# A nanobody on the strands of an Ig-like domain

The surface covered here is a stretch of β-strand with a neighboring loop. Greasy side chains form a shallow patch at its middle, and arginines and lysines crowd around them. A binder therefore meets two demands at once: something nonpolar for the patch, and something acidic or hydrogen-bonding for its basic rim.

The target is the FlgD/Vpr Ig-like domain-containing protein from Bacteria division WOR-3, possibly only one domain of it. The binder is a nanobody, and both chains are numbered sequentially from the first residue shown. Every structure and every outcome below is computed from modeled complexes; none is measured.

Target sequence: MRFGVPERVEVEVVVYDAVGRLVCSLVRKSCEPGYYRVRWDGCDDLGRAVASGIYFVRFHAGNWTRTKKAILIR

Starting nanobody: QVQLQESGGGLVQSGGSLRLSCAASRNISNLVWVGWYRQAPGNQRELVASIYDDRPPVYVDSVKGRFTISRDIAENTVYLQMNSLNPEDTAVYYCKGLFLINNEFETYWGKGTQVTVSS

This is the structural model for those sequences.
Amino acid sequence: MRFGVPERVEVEVVVYDAVGRLVCSLVRKSCEPGYYRVRWDGCDDLGRAVASGIYFVRFHAGNWTRTKKAILIR
Amino acid sequence: QVQLQESGGGLVQSGGSLRLSCAASRNISNLVWVGWYRQAPGNQRELVASIYDDRPPVYVDSVKGRFTISRDIAENTVYLQMNSLNPEDTAVYYCKGLFLINNEFETYWGKGTQVTVSS
């Protein structure tokens, strides 16, 4: 999954399930401007594999937020 | 790909000390976040201590003052120094690392090392 960072800002990337429950926090880091990739291994914050299905990845950078749908096939 | 390997676990008497090591197959200068987790029988895995970037380490209350997390870039290893151990610290201990390599964020888990504290 790819995302762009337009200016130096703290980036948070979080995964939610279809009913809005938190699954895991993938990234929390100040990033320089650029294009980045994040790979979710399909696991929750405890390292347990989650079920196949639809998940949502929220990107938060400074004052803006973007959410992308992710489909996990196991 | 990054591999994490824990070592340093074992059996120790209450009040004793152990130092766990988490060796990385990639340079830990690329390590954005690292944490030690533990899982006792019948419990969920829990975070024990972590380092985020260049910020000071964070600890859960039950280990504050007893455990110290650190990194050694020259040895490419993350450590957990555990002092004043008690039987409630008995668990399998895991390291987890978030790496940023070629602008790609990826998380890796170690396979765990057993720590047993006898009374």

On the target, the strand residues are F3, S25 to K29, C31 and Y35 to R39, and the loop residues are W40, D41 and D45 to R48. In the starting model, the binder's CDR3 does most of the work. F105 lies against F3, V27, K29, C31, Y36 and V38, while its backbone hydrogen-bonds with the backbones of R37 and R39. E104 and E106 form salt bridges with R37 and R39. In CDR2, D53 pairs with K29 and R55 with E10. Framework residues Q44, R45 and W109 reach the loop around L46. This design is the first incumbent.

## Step 1: D to T at 53, F to E at 105, E to D at 106

Three swaps arrive together. D53 holds a salt bridge with the target's K29, F105 fills the greasy patch, and E106 pairs with R39. The variant scores far below the incumbent, which stays. The model finds no placement it can trust, so there are no new contacts to read. A likely factor is the charged glutamate facing a nonpolar patch, though the three swaps cannot be separated.

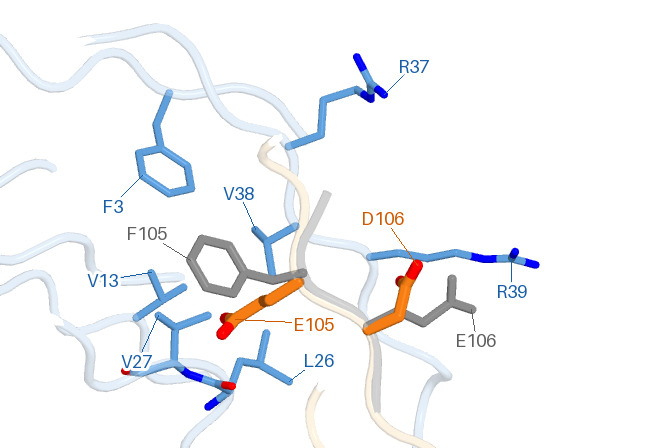
F to E at 105 and E to D at 106, laid onto the earlier design's pose, near target residues V27, R37 and R39; old side chains are gray, new ones orange and target residues blue. Throughout, dashed lines are the polar contacts of just the one model drawn; the text counts only contacts that most of the models share.

## Step 2: F to L at 105

Now F105 changes alone, from an aromatic ring to a smaller, still greasy side chain. The same patch from F3 to V38 is at stake. In silico, leucine underperforms by a wide margin, and the incumbent is kept. The complex is not modeled reliably. Since leucine is nonpolar too, greasiness alone seems not to be enough here; the ring probably matters.

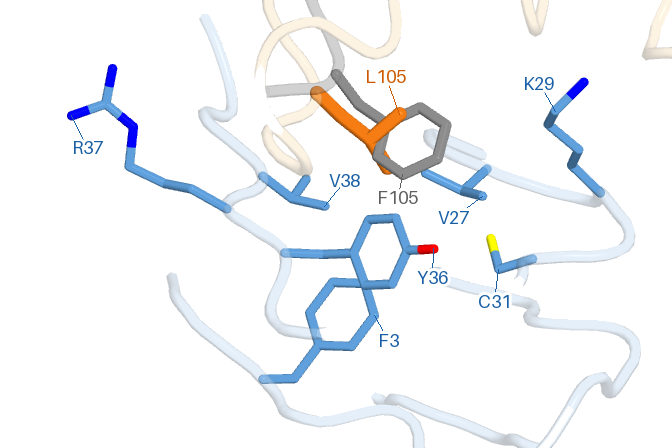
F to L at 105, with target residues F3, V27, C31, Y36 and V38.

## Step 3: F to W at 105

The same F105 gives way to tryptophan, which is aromatic but larger. This swap is predicted to destabilize the complex severely, so F105 remains. Again no dependable arrangement emerges. The extra bulk may be more than the patch can take.

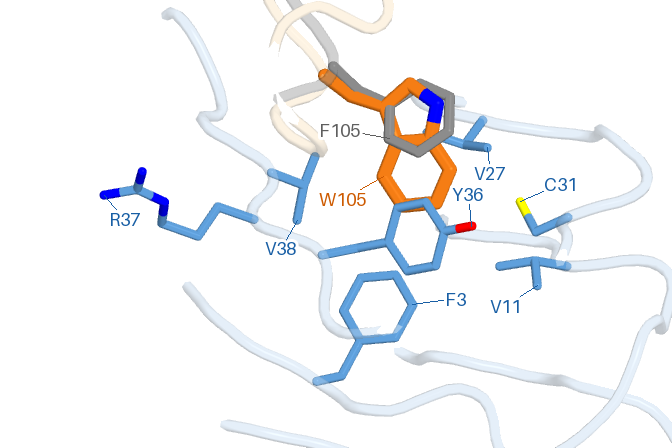
F to W at 105, with target residues F3, V11, V27, Y36 and V38.

## Step 4: N to D at 102, F to Y at 105, T to V at 107

N102 makes a backbone hydrogen bond to the target's R37, F105 sits in the patch, and T107 only grazes D41. With all three replaced, the design is predicted to bind much worse, and the incumbent holds. The interface cannot be read with confidence. Tyrosine's added hydroxyl in a greasy setting is one plausible cost, but this trio does not isolate it.

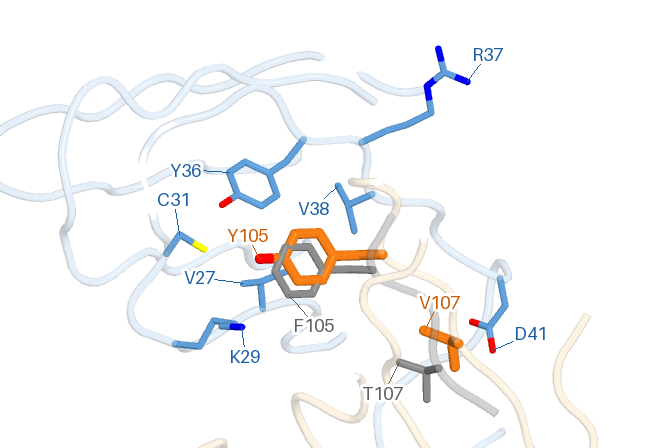
F to Y at 105 and T to V at 107, with target residues V27, Y36, V38 and D41.

## Step 5: L to R at 100, E to Q at 106

L100 rests on the target's K29 and Y36, and E106 forms its salt bridge with R39. The pair of swaps scores below the incumbent, a clear loss though not among the largest, and neither is carried forward. The modeled pose is too uncertain to show what replaced those contacts. Both changes make the binder more positive beside basic residues, which likely works against it.

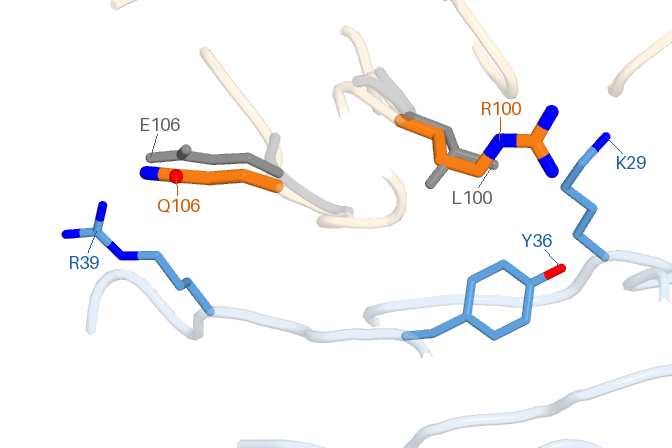
L to R at 100 and E to Q at 106, with target residues K29, Y36 and R39.

## Step 6: L to R at 98

L98 sits in CDR3 and only brushes the target's L26 and V27. Replacing it with arginine outperforms the incumbent in silico, and R98 is carried forward. The new side chain hydrogen-bonds to the backbones of S25 and L26 and lies along L26. Because this swap is alone, the predicted gain belongs to it. The likely reason is that a long polar side chain can reach backbone groups that leucine cannot bond.

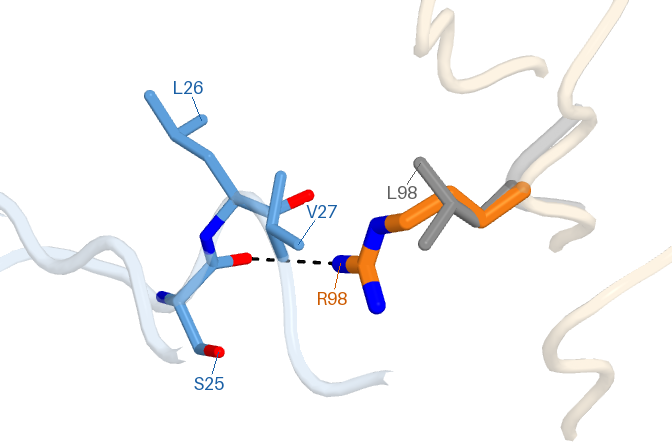
L to R at 98, with target residues S25, L26 and V27.

## Step 7: N to D at 102

In the new incumbent, N102 has only a marginal contact with the target's R37. Aspartate there scores level with asparagine, so the incumbent is unchanged. D102 does make a hydrogen bond to R37, but through its own backbone. Its acidic side chain forms no salt bridge, which may be why the added charge brings no visible benefit.

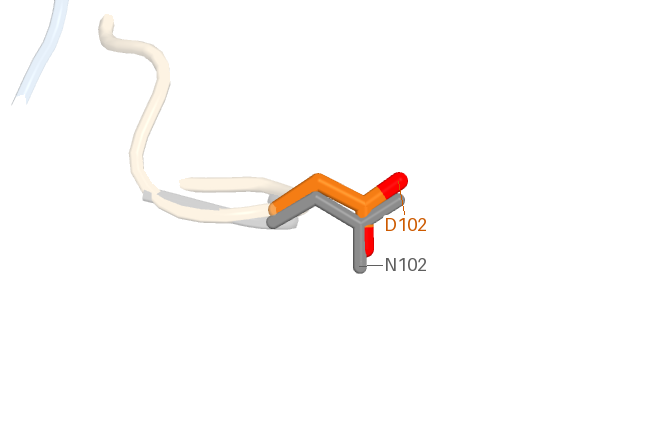
N to D at 102, with no target residue close enough to be drawn.

## Step 8: E to P at 104

E104 lies against the target's R37 and forms a salt bridge with it. Proline is predicted to destabilize the complex by a large amount, and E104 stays. No reliable pose is available for comparison. Proline has no negative charge to offer R37, and that loss probably contributes.

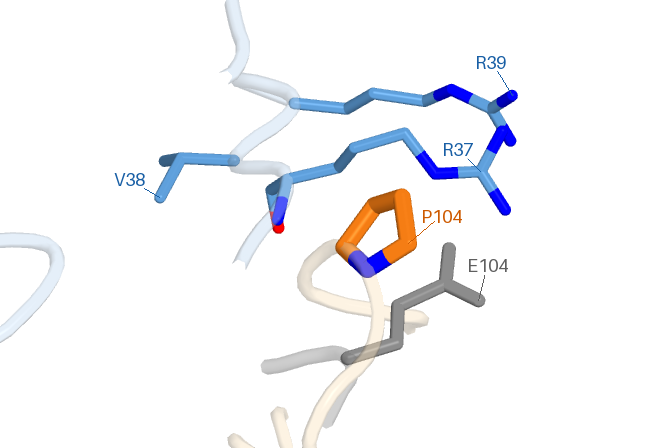
E to P at 104, with target residues R37, V38 and R39.

## Step 9: S to R at 29, Y to Q at 52

S29, in CDR1, has no lasting contact. Y52, in CDR2, hydrogen-bonds to the target's E10 and lies over R28 and K29. Together the swaps are predicted to bind better, and both enter the incumbent. R29 still touches nothing steadily, while the side chain of Q52 hydrogen-bonds to the backbone of R28. As Q52 also gives up contacts, the interface does not really explain the gain, and the credit cannot be divided.

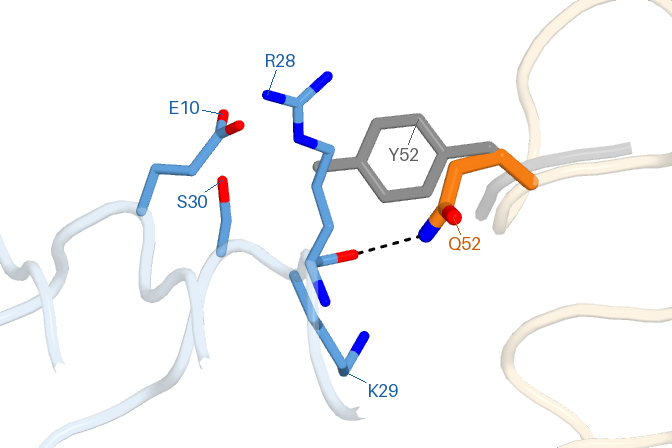
Y to Q at 52, with target residues E10, R28, K29 and S30.

## Step 10: E to D at 106, T to P at 107

By this point E106 lies against the target's R39 without a listed salt bridge, and T107 has no steady contact. The double swap scores above the incumbent and replaces it. D106 now forms a salt bridge with R39. P107 rests on R39 and D41, and its backbone hydrogen-bonds to R39. An acid beside an arginine and a fuller contact at 107 both suit this corner, but which one matters more is not resolved.

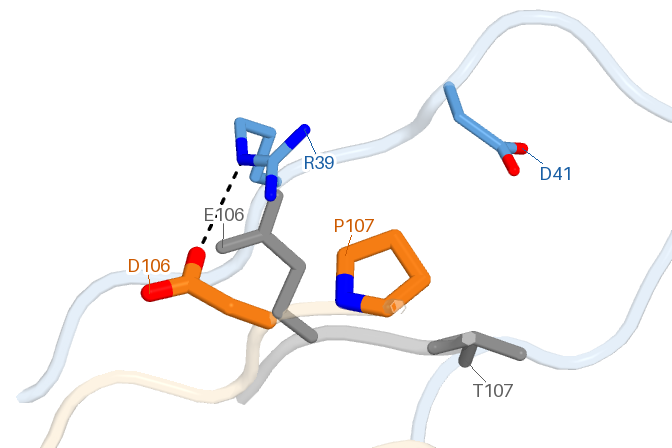
E to D at 106 and T to P at 107, with target residues R39 and D41.

## Step 11: R to F at 55, F to M at 105, D to E at 106

R55 forms a salt bridge with the target's E10 while lying close to the like-charged R28. F105 fills the patch, and D106 pairs with R39. The triple variant underperforms heavily in silico, leaving the incumbent in place. F55 still lies against R28 but cannot pair with E10. M105 loses F3 and C31, although its backbone bonds persist, and E106 touches R39 without a salt bridge. The flexible, ring-free methionine probably fills the patch less well; the other two swaps may also contribute.

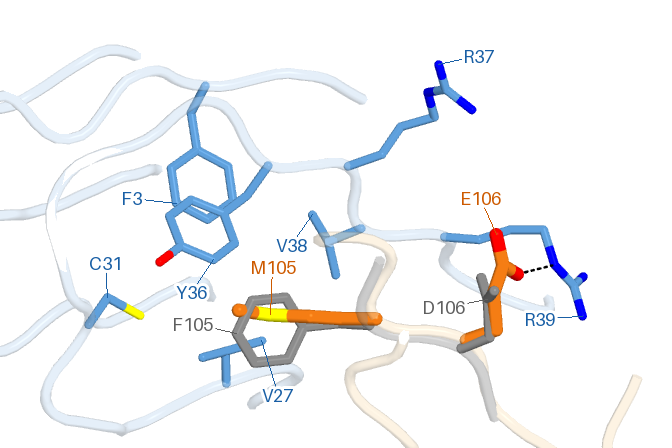
F to M at 105 and D to E at 106, with target residues F3, V27, C31, Y36 and R39.

## Step 12: F to Y at 105

Here tyrosine replaces F105 with nothing else altered. The difference is a single hydroxyl on a ring that touches F3, V27, C31, Y36 and V38. The complex is predicted to be far less stable, and phenylalanine is retained. Y105 keeps most of those contacts and both backbone partners, gains K29 and loses F3. Elsewhere, R55 loses its salt bridge with E10. The contact list looks too similar to account for so large a drop, but a polar hydroxyl at a greasy patch is a reasonable suspect.

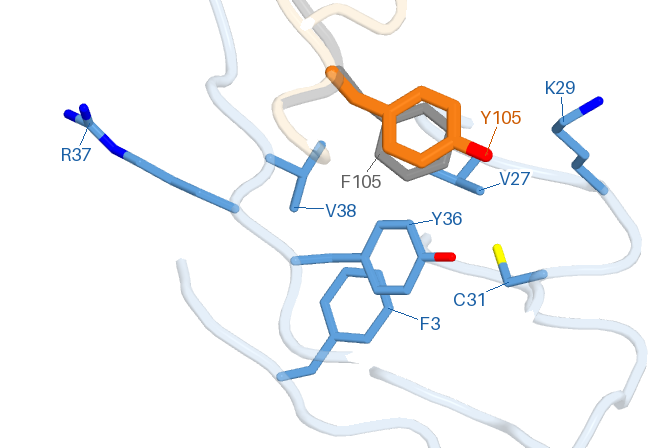
F to Y at 105, with target residues F3, V27, K29, C31, Y36 and V38.

## Step 13: R to L at 55, N to Y at 103, E to D at 104

R55 pairs with the target's E10. N103 uses its side chain to hydrogen-bond to the backbone of Y35, and E104 lies against R37. This combination is predicted to bind worse, so the incumbent survives. L55 has no steady contact. Y103 keeps its place on Y36 but drops the bond to Y35, whereas D104 gains a salt bridge with R37. The lost polar contacts at 55 and 103 probably outweigh that gain.

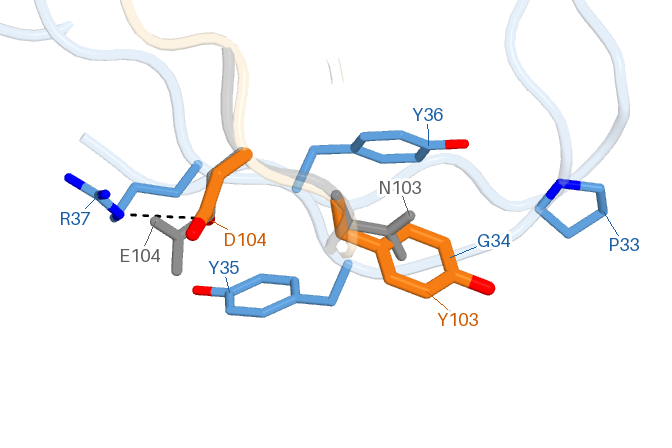
N to Y at 103 and E to D at 104, with target residues Y35, Y36 and R37.

## Step 14: E to G at 104, D to Y at 106, P to D at 107

E104 rests on the target's R37, D106 forms a salt bridge with R39, and P107 covers R39 and D41. Changing all three puts the design below the incumbent, which is kept. G104 and Y106 have only fleeting contact with R37, and D107 has none that lasts. The variant gives up the acid opposite R39, a likely part of the loss.

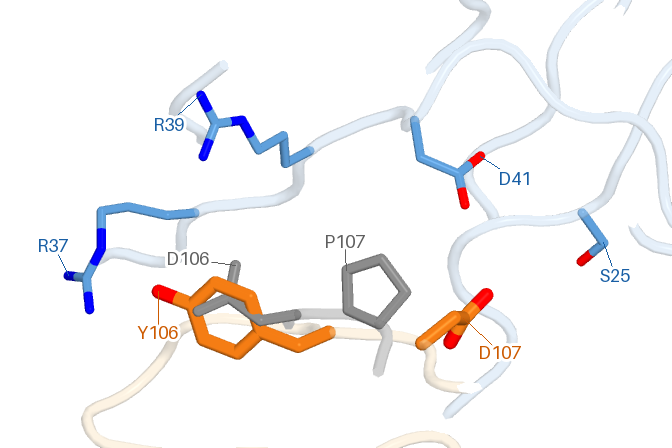
D to Y at 106 and P to D at 107, with target residues S25, R37, R39 and D41.

## Step 15: I to L at 101

I101 belongs to CDR3 but makes no steady contact with the target. Leucine, of similar size and greasiness, leaves the prediction essentially where it was, and the incumbent stands. L101 also makes no lasting contact, which fits the flat result.

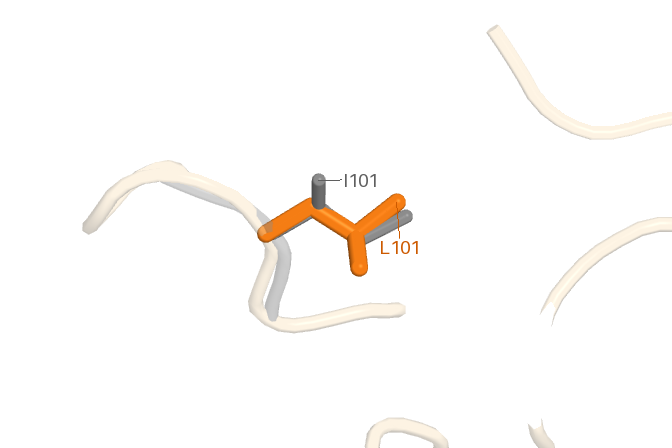
I to L at 101, with no target residue close enough to be drawn.

## Step 16: D to A at 53, R to K at 55, Y to D at 108

D53 forms a salt bridge with the target's K29, R55 pairs with E10, and Y108 slightly touches R39. With these swaps the score falls far below the incumbent's, and none is adopted. The model gives no trustworthy pose. Alanine cannot pair with K29, so that lost charge is a fair suspect, though not an isolated one.

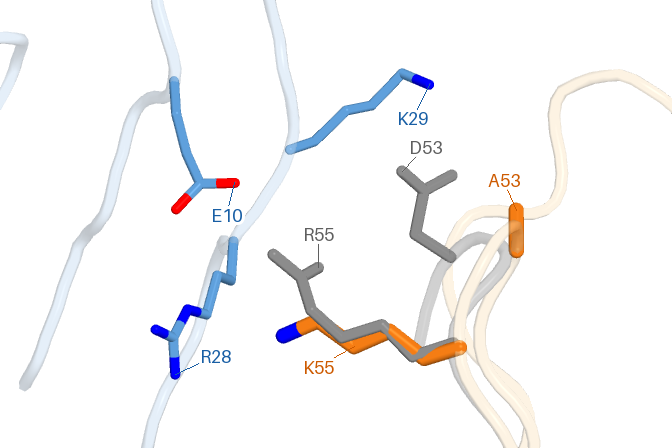
D to A at 53 and R to K at 55, laid onto the earlier design's pose, with target residues E10, R28 and K29.

## Step 17: D to G at 53, R to T at 55, F to H at 105

The same two CDR2 residues change again, this time alongside F105 in the patch. The result is a severe predicted loss, and the incumbent remains. Its contacts cannot be read reliably. Histidine keeps a ring but is more polar than phenylalanine, which probably suits the patch poorly.

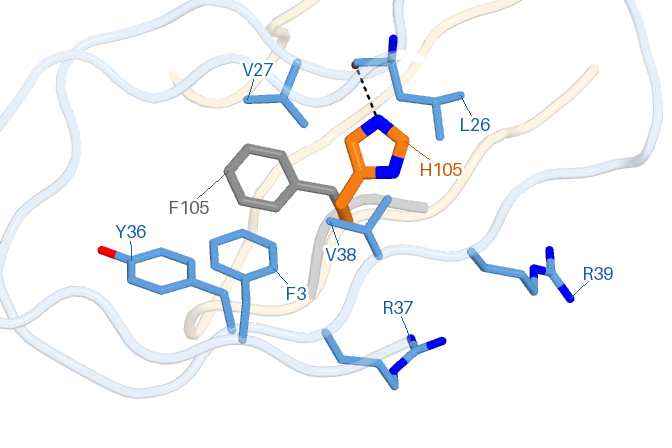
F to H at 105, with target residues F3, V27, Y36 and V38.

## Step 18: D to V at 53, L to G at 100, D to L at 106

D53 and D106 form salt bridges with the target's K29 and R39, and L100 lies on K29 and Y36. The trio is predicted to destabilize the complex strongly, so all three original residues stay. V53 and G100 make no steady contact, L106 merely lies against R39, and the whole pose shifts, bringing W33 onto L46 and G47. Removing two acids from a basic surface is the likeliest common thread.

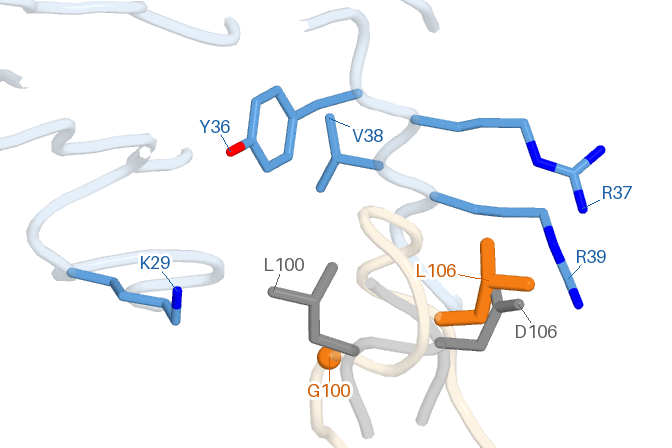
L to G at 100 and D to L at 106, with target residues K29, Y36, R37 and R39.

## Step 19: W to F at 33, Q to W at 52, D to G at 54

W33 and D54 have no steady contact in the incumbent, and Q52 lies against the target's R28. Together the three swaps outperform the incumbent in silico, and all are carried forward. W52 now spreads over S25, L26, V27 and R28, while F33 and G54 still touch nothing steadily. R45 also gains contact with G47. A broad aromatic side chain covering more of the strand is the probable reason, though the swaps were not tested apart.

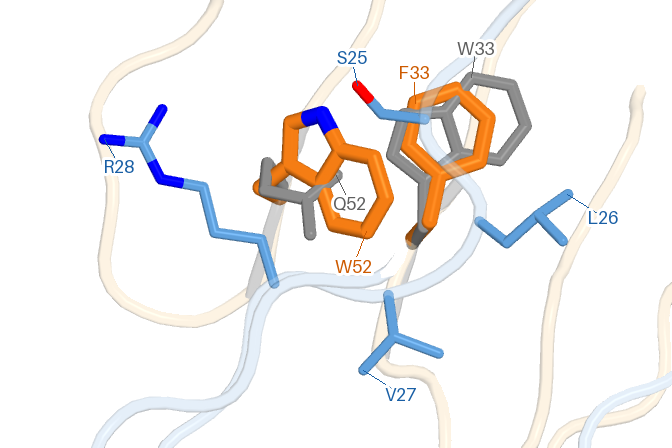
Q to W at 52 and W to F at 33, with target residues S25, L26, V27 and R28.

## The overall best

The last incumbent is the best design of the run, and it is predicted to bind far better than the starting nanobody. It differs by F33, R29, W52, G54, R98, D106 and P107.

Final nanobody: QVQLQESGGGLVQSGGSLRLSCAASRNIRNLVFVGWYRQAPGNQRELVASIWDGRPPVYVDSVKGRFTISRDIAENTVYLQMNSLNPEDTAVYYCKGRFLINNEFDPYWGKGTQVTVSS

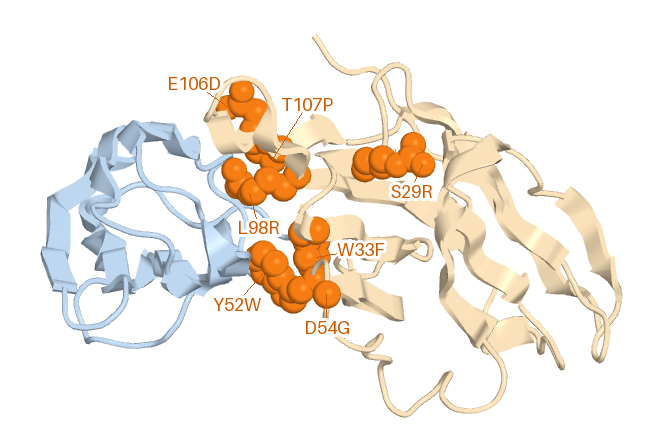
The whole final complex, with the target pale blue, the binder pale orange and the side chains that differ from the start shown as orange spheres.

## What this target wants from a binder

The predictions favor a phenylalanine at 105, set into the patch formed by F3, V27, C31, Y36 and V38. Leucine, tryptophan and tyrosine each cost a great deal when tested alone, and glutamate, methionine and histidine appeared only in variants that also did much worse. The site seems to want an aromatic ring of that size with no polar group.

Around the patch, the basic rim favors acids. Aspartate at 106 faces R39, and aspartate at 53 faces K29. Every variant that removed either acid lost ground, always in company with other swaps, so the individual costs remain unknown. At 104, glutamate against R37 is the safest choice: proline alone is strongly disfavored, while glycine and aspartate were tried only in losing combinations.

The strand from S25 to R28 rewards reach and coverage. Arginine at 98 has the cleanest support, since it was tested alone and bonds to the strand's backbone. Tryptophan at 52 covers the same stretch, and proline at 107 covers R39 and D41; both look favorable, but each came with partners.

Leucine at 100, asparagine at 103 and arginine at 55 are best left alone on present evidence, although none was changed by itself. Positions 101 and 102 tolerate the mild single swaps tried. What to avoid is polarity or a change of size at 105, extra positive charge near K29 and R39, and the loss of acids that face the basic rim.